Interviewer: The target is a metal-binding protein, with this sequence: MTVLGDRVQKEELLHLHMLFIHVRKYYETITNEEIPTERYNSLHISPVHIHKNKKSHKEAILVLGQEIVDHIGRKPAMLSFSHEMSTPSEIAVEN

The starting nanobody, numbered sequentially along its chain, is: EVQLVESGGGVVQPGGSLRLSCVASRITSSLNAMAWYRQTPGNQRDWLATIDSYGETYYADSVKGRFTVSRDNAKNTVYLQMNSLRPEDTALYYCRDLILDYWGQGTLVTVSS

Computed backbone of the complex, before any changes:
């Protein structure tokens, strides 16, 4: 990969930023959980801020993505409900 | 590895002013988007202000008009100018690198007569 990252169009970054917002919303809807995105919120940027530069949107995407991944990897609400039926050796008990 | 150190806290009377500093060390280029938070005992840390990599600033309603965040990239430092201080501004004040998720150790501000 060359330095083509500098040639990524701002419109593409705005679409990716919006996609991550929709991923968060979709996850919250199907799980009835709220993903805590406190760092992302503190950046005070959203996809509708079309005047902000590409770097700001790239940083927002990375932070939002990380916060989504951190939450999803923790323990899904549906997983905690349904895993009563699983063998204990798989996940829930360290011995 | 980035290290953040806050300073400038102290005791001040109501209506007074303080300027906090947050110095970042061990960075190789410029500061990331940085934010100030405060915490009172028994409560979560509250966001106060953000300054992004390009110098745009944002404020919580509770401090808008009284607090000003700024940056000096040559010194790898972010400042929080606090004016018209009130007893409810008494807290431990933290800076945070929003991209790397590093916190400073905090500096205490006490507003009392």
């Amino acid at each position: 990969m060359t330095v083509l990252g500098d040639r990524v169009q701002k419109e593409e970054l705005l679409h990716l930023h919006m996609l991550f917002i929709h991923v968060r919303k979709y996850y919250e809807t199907i799980t009835n959980e709220e993903i805590p995105t406190e760092r992302y919120n503190s950046l005070h940027i959203s996809p509708v801020h079309i005047h902000k530069n590409k770097k700001s949107h790239k940083e927002a995407i990375l932070v939002l993505g990380q916060e989504i991944v951190d939450h999803i990897g923790r323990k899904p609400a549906m997983l905690s409900f349904s895993h009563e039926m699983s063998t204990p050796s798989e996940i829930a008990v360290e011995n | 590895e980035v290290q953040l150190v806050e300073s400038g806290g102290g005791v001040v009377q109501p209506g007074g002013s303080l300027r906090l500093s947050c110095v970042a060390s061990r960075i190789t280029s410029s500061l990331n988007a940085m934010a100030w938070y405060r915490q009172t005992p028994g409560n979560q840390r509250d966001w106060l202000a953000t300054i992004d990599s390009y110098g745009e600033t944002y404020y919580a309603d509770s401090v808008k008009g009284r607090f000003t965040v700024s940056r000096d990239n040559a010194k790898n430092t972010v400042y929080l100018q606090m004016n018209s201080l009130r007893p409810e501004d008494t807290a431990l004040y933290y800076c945070r690198d929003l991209i790397l998720d590093y916190w400073g150790q905090g500096t205490l501000v006490t507003v009392s007569s």

Designer: All structures and binding outcomes here are computed predictions, with no assay behind them.

Interviewer: Is binding gained or reduced with R96H in the binder?

Designer: Reduced, by prediction. R96, in CDR3, forms a salt bridge with the target's helical E38 and lies against R39 despite their like charges. The histidine variant has no reliable pose. Shorter and mostly neutral, histidine probably can't maintain the bridge. The starting design remains the reference, our best so far.

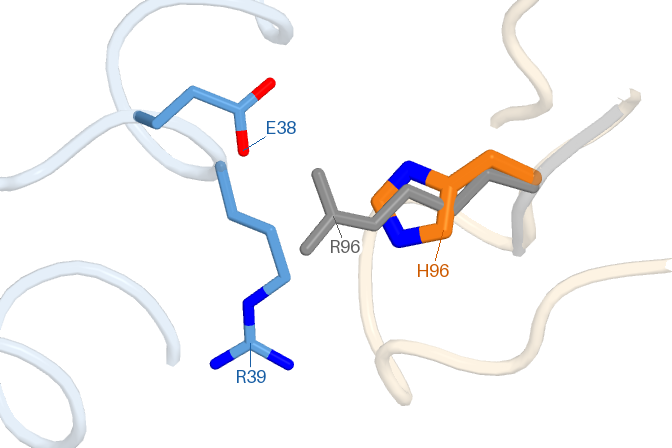
R96H overlaid on the reference pose near target E38 and R39, with the old side chain gray, the new one orange and target residues blue. The close-ups each come from a single predicted structure, whose polar contacts are dashed; the text follows the consensus of the predictions, so the two can differ.

Interviewer: Say we put N32R and I99Y into the binder. Gain, loss, or no real change?

Designer: A predicted loss. N32 in CDR1 only grazes the target's helical E59, while I99 in CDR3 rests against it. Arginine could in principle pair with that glutamate, but the complex becomes uncertain. Either larger side chain might crowd the helix.

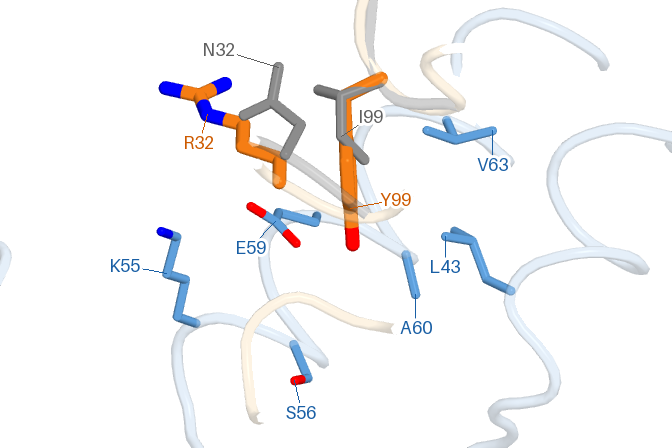
N32R and I99Y overlaid on the reference pose, with target L43, K55, E59 and V63.

Interviewer: Should I expect T50H with L100I to boost binding?

Designer: No, expect a decline. T50 in CDR2 hydrogen-bonds to the backbone of target S42, and L100 in CDR3 hardly reaches target R39. No convincing pose emerges. A ring may fit poorly where the small hydroxyl meets the backbone, though L100I could also contribute.

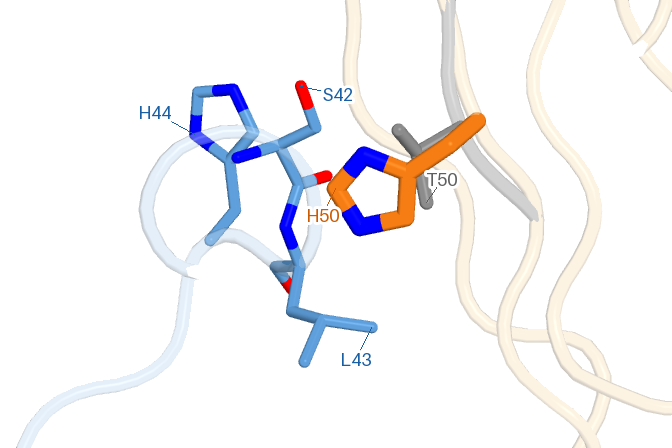
T50H overlaid on the reference pose, beside target S42, L43 and H44.

Interviewer: Is binding preserved in the S53P variant?

Designer: No, it's predicted to fall. S53 in CDR2 only brushes target K55 and E59, so lost contacts hardly explain it. The variant's placement is uncertain; proline may constrain the loop that carries the binder's Y54 and E56.

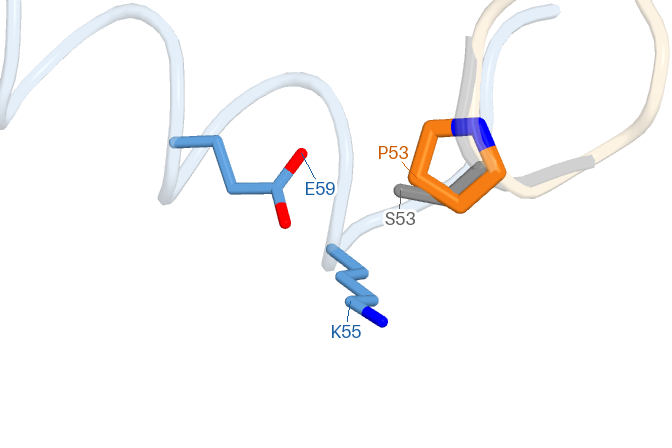
S53P overlaid on the reference pose, near target K55 and E59.

Interviewer: Could S53Y with D101L weaken the interaction?

Designer: Yes, it likely weakens it. D101 in CDR3 lies against target R39 and forms a salt bridge with it. Leucine offers no polar partner for that arginine, while tyrosine adds bulk to CDR2. Without a dependable pose, I can't divide the blame.

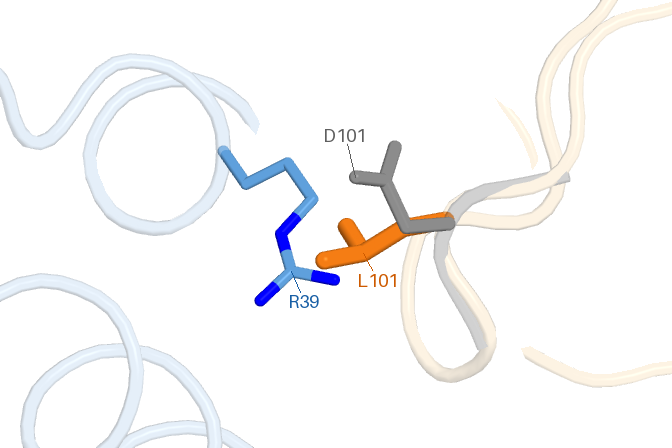
D101L overlaid on the reference pose, next to target R39.

Interviewer: Briefly: I99L plus L100I, and binding?

Designer: They impair it, in the prediction. These CDR3 replacements keep the hydrophobic character and only move a branch in each side chain, yet the pose becomes unreliable. I99's contact with target E59 and L100's faint one with R39 don't explain that.

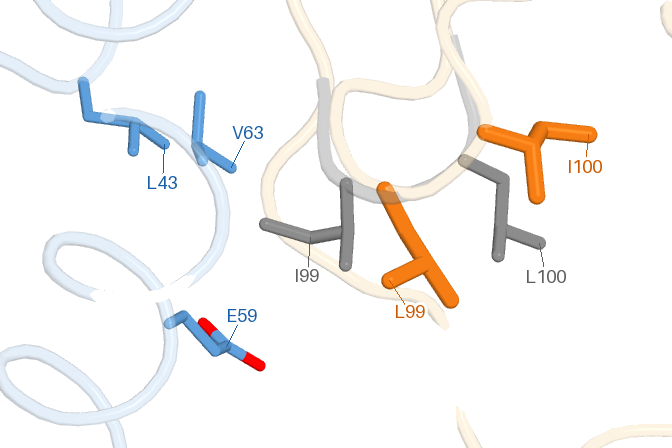
I99L and L100I overlaid on the reference pose, with target L43, E59 and V63.

Interviewer: Is binding gained or reduced with Y58R and L100F?

Designer: Reduced, as modelled. Y58 in CDR2 meets two target loop residues, leaning on H44 and hydrogen-bonding to K52. Arginine removes the ring and brings positive charge toward a lysine, which may be why no pose is convincing. The bulkier F100 could matter too.

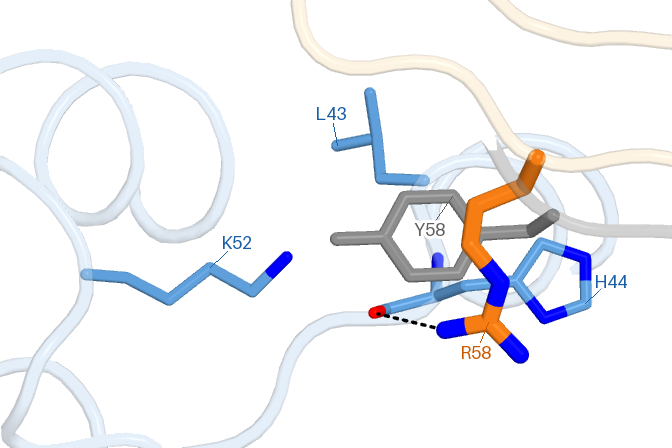
Y58R shown with target L43, H44 and K52.

Interviewer: Say the binder carries E56R. Gain, loss, or no real change?

Designer: Loss is the prediction. E56 in CDR2 makes a salt bridge with target K52, and the variant can't be placed confidently. Reversing the charge presumably turns attraction into repulsion. The reference is still the starting design.

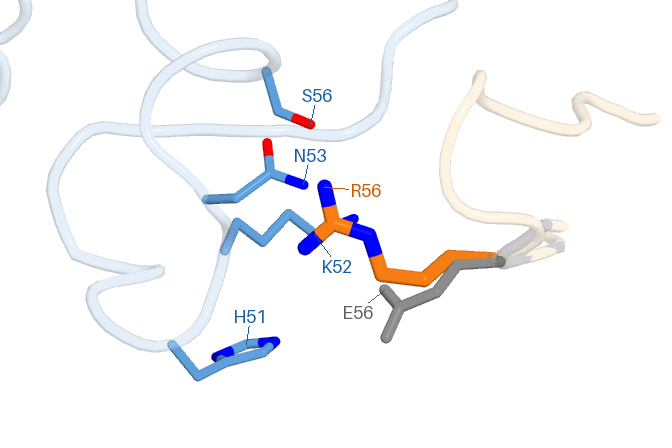
E56R overlaid on the reference pose, with target H51, K52, N53 and S56.

Interviewer: Should I expect S53N with D101N to boost binding?

Designer: No, a decline is likely. One replacement enlarges the serine near target K55 and E59; the other removes the charge that pairs with target R39. The pose is doubtful, and either could be responsible. Every variant so far that alters binder S53 has lost ground.

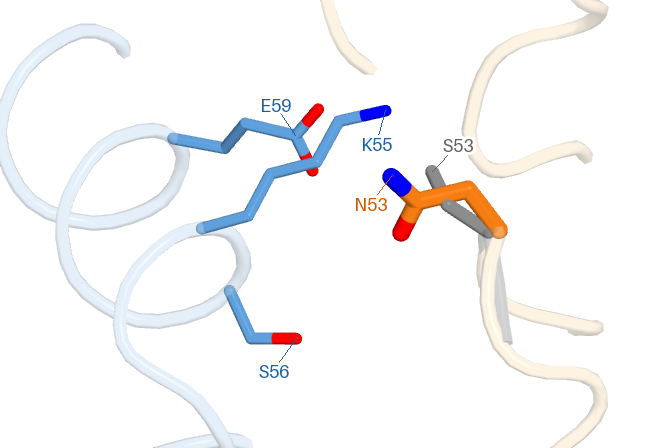
S53N overlaid on the reference pose, near target K55, S56 and E59.

Interviewer: Is binding preserved with A33S and Y58H?

Designer: Preserved and improved, by prediction. A33 in CDR1 scarcely touched target L43, whereas serine's hydroxyl hydrogen-bonds to target E59. H58 keeps a ring against target H44, though it lacks tyrosine's hydrogen bond to K52 here. The new bond to E59 may help, but the replacements aren't separated. Both enter the reference.

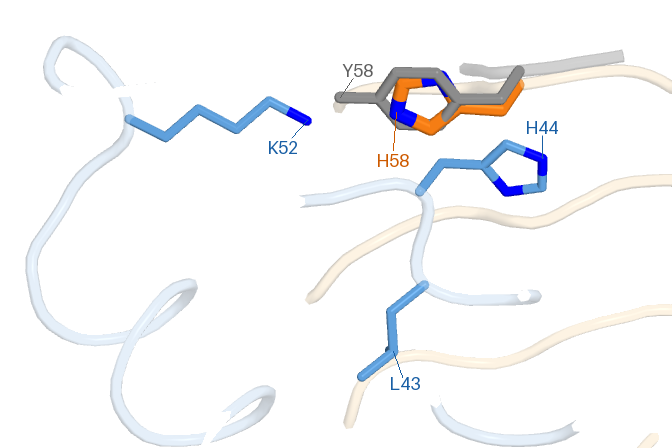
Y58H shown beside target L43, H44 and K52.

Interviewer: Could N32F weaken the interaction?

Designer: Unlikely; it should stay similar. Phenylalanine lies against target E59, which asparagine only skimmed, and the binder's H58 picks up a hydrogen bond to target K52. A nonpolar ring may simply gain little beside a carboxylate. The reference keeps N32.

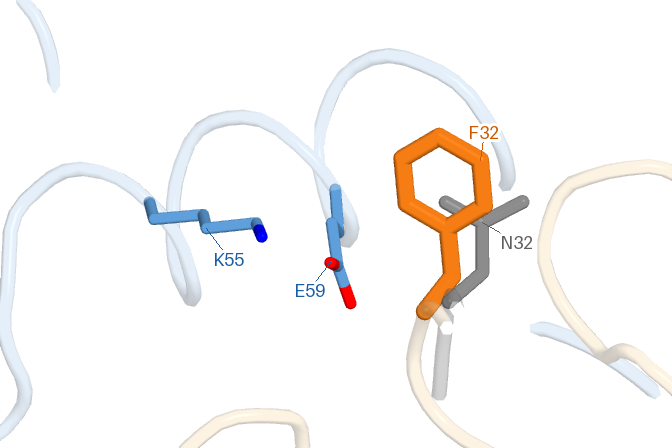
N32F shown with target K55 and E59.

Interviewer: Briefly: S33T plus D101N, and binding?

Designer: They improve it, as computed. T33 retains the hydrogen bond to target E59 and adds contact with L43, plausibly through its extra methyl group. N101 stays against target R39 without the salt bridge. That bridge is evidently dispensable here, although I can't say losing it helps. Both replacements join the reference.

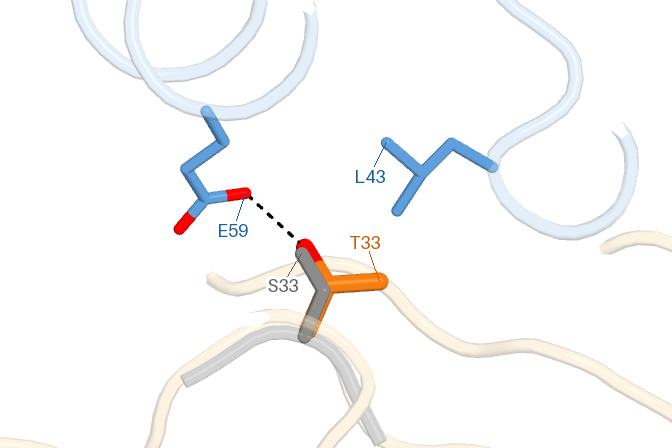
S33T shown with target L43 and E59.

Interviewer: Is binding gained or reduced with T33S and I99Y?

Designer: Greatly reduced, in the prediction. Serine gives up the methyl near target L43. Tyrosine replaces an isoleucine that rests on target E59 and now hydrogen-bonds to R39 through its backbone. No trustworthy pose remains. Since S33 served in an earlier reference, I suspect the tyrosine more.

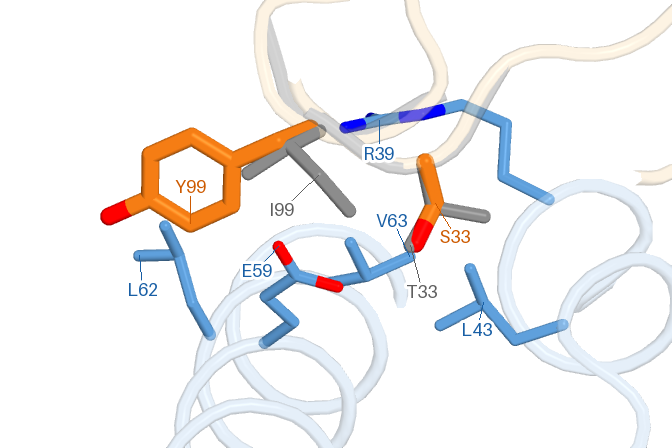
T33S and I99Y overlaid on the reference pose, with target R39, L43, E59, L62 and V63.

Interviewer: Say we make I99W alone. Gain, loss, or no real change?

Designer: A large predicted loss. The variant lacks a reliable pose, and this time one replacement accounts for it. Together with the tyrosine variants, it suggests that the space beside the target helix carrying E59 doesn't accommodate a big aromatic side chain.

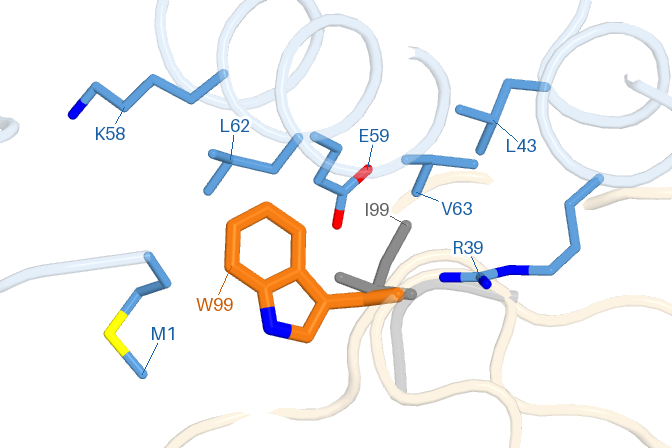
I99W shown with target residues including R39, L43, E59, L62 and V63.

Interviewer: Should I expect T33W with R96K to boost binding?

Designer: No, expect a steep decline. Tryptophan removes the hydroxyl that bonds to target E59 and puts a large ring by L43. Lysine keeps the positive charge for target E38 but lacks arginine's flat, multi-donor tip. Either could explain why the complex becomes uncertain.

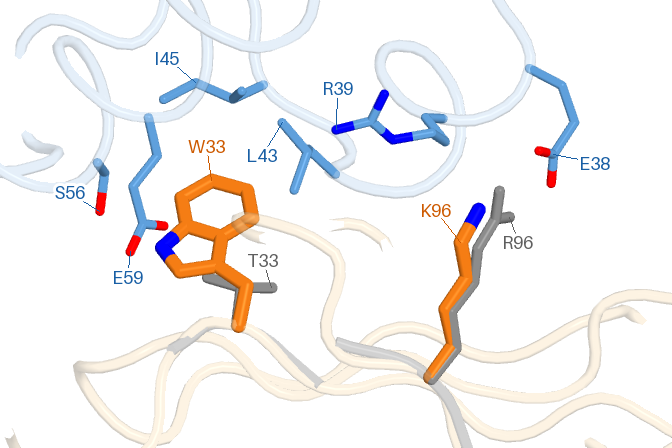
T33W and R96K overlaid on the reference pose, with target E38, R39, L43 and E59.

Interviewer: Is binding preserved with I99L alone?

Designer: Preserved and improved, as modelled. Leucine keeps the contact with target E59 and reaches L62, a hydrophobic partner, although the backbone bond from position 99 to target R39 goes. Elsewhere, binder T33 adds a backbone hydrogen bond to E59, and binder S53 settles against K55. Branching farther from the backbone may suit this spot. The earlier loss with I99L could reflect its partner L100I or the different surrounding sequence. L99 enters the reference.

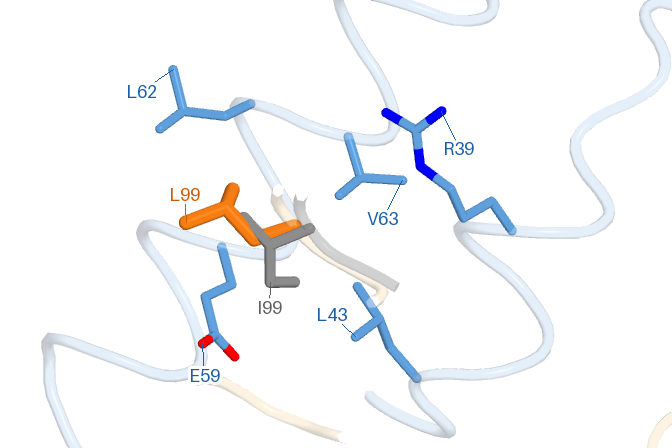
I99L shown with target R39, L43, E59, L62 and V63.

Interviewer: Could T50L weaken the interaction?

Designer: Yes, it likely weakens it severely. Leucine has no hydroxyl to bond with the backbone of target S42, and the pose becomes unreliable. Considering the histidine variant too, I infer that this position needs a small polar side chain.

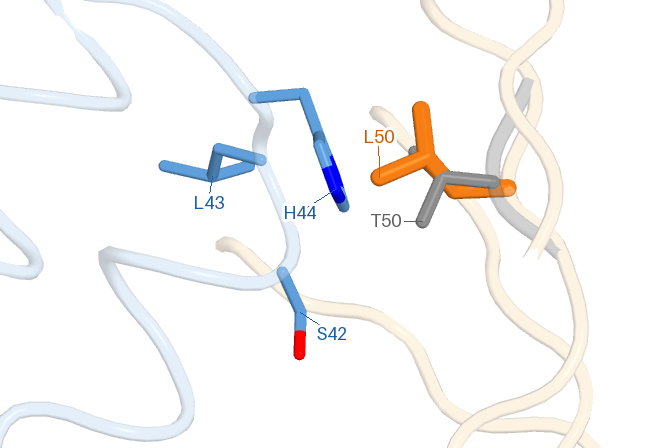
T50L overlaid on the reference pose, beside target S42, L43 and H44.

Interviewer: Briefly: S30Y plus H58Y, and binding?

Designer: They sharply impair it, by prediction. S30 in CDR1 hydrogen-bonds to target K55; tyrosine merely lies against it, as the binder's Y54 now does too. Y58 makes the same contacts as the reference's H58, touching target H44 and bonding to K52. That points toward the lost bond at K55, without isolating it.

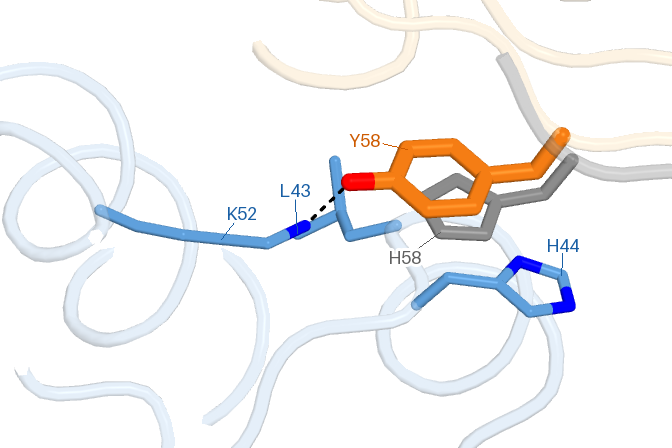
H58Y shown with target L43, H44 and K52.

Interviewer: Is binding gained or reduced with Y54D?

Designer: Gained, in the prediction. Y54 in CDR2 both rests on and hydrogen-bonds to N53 in a target loop. Aspartate keeps the bond and sheds the ring contact, so contacts alone don't explain the gain. Its negative charge may suit the nearby target lysines, K52 and K55. This becomes the reference.

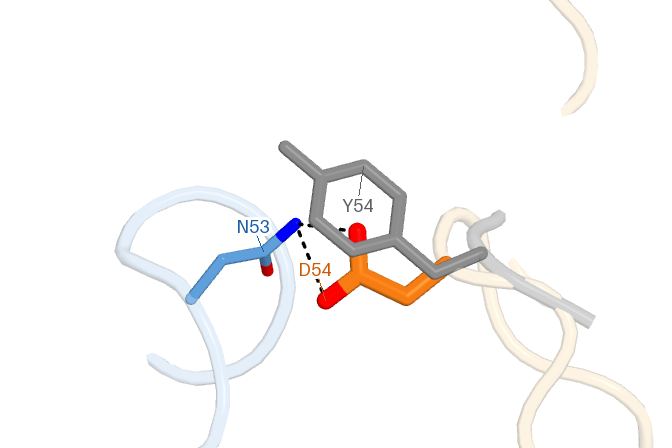
Y54D shown next to target N53.

Interviewer: Which design comes out best overall?

Designer: The one carrying A33T, Y54D, Y58H, I99L and D101N. It is predicted to bind far better than the start, with a confidently modelled interface.

Its sequence is: EVQLVESGGGVVQPGGSLRLSCVASRITSSLNTMAWYRQTPGNQRDWLATIDSDGETHYADSVKGRFTVSRDNAKNTVYLQMNSLRPEDTALYYCRDLLLNYWGQGTLVTVSS

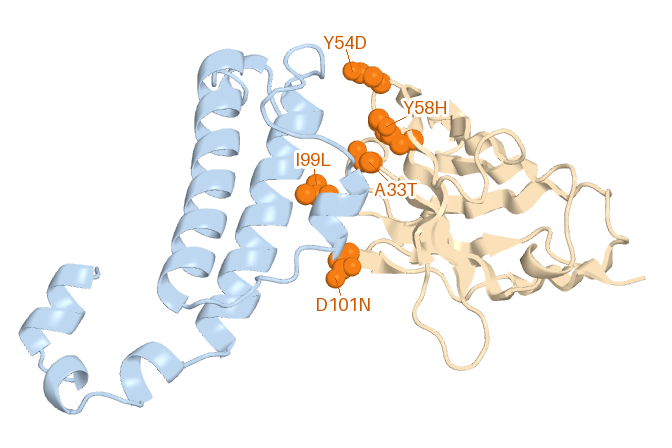
The final complex, with the target pale blue, the binder pale orange and side chains that differ from the start as orange spheres.

Interviewer: What does this target want from a binder?

Designer: Around the target's K52, N53 and K55, the predictions favor acidic and small polar partners. Binder D52 and E56 form salt bridges with K52, D54 bonds to N53, and S30 bonds to K55. Binder H58 adds a ring against target H44 and another bond to K52.

Along the helices, they favor close-fitting side chains. Binder T33 combines a hydroxyl for target E59 with contact to L43, T50 bonds to the backbone of S42, and L99 reaches L62. Binder R96 supplies positive charge for target E38, while L98 covers R39, S42 and L43, and a neutral N101 suffices beside R39. Framework Y37 and W47 also meet the target, at E38, S42 and H44, though neither they nor L98 were varied.

The predictions argue against tryptophan at binder position 99, leucine at 50, proline at 53, arginine at 56 and histidine at 96. Large rings at 30 and 33, tyrosine at 99 and replacements of L100 also look risky, but those appeared only alongside other changes.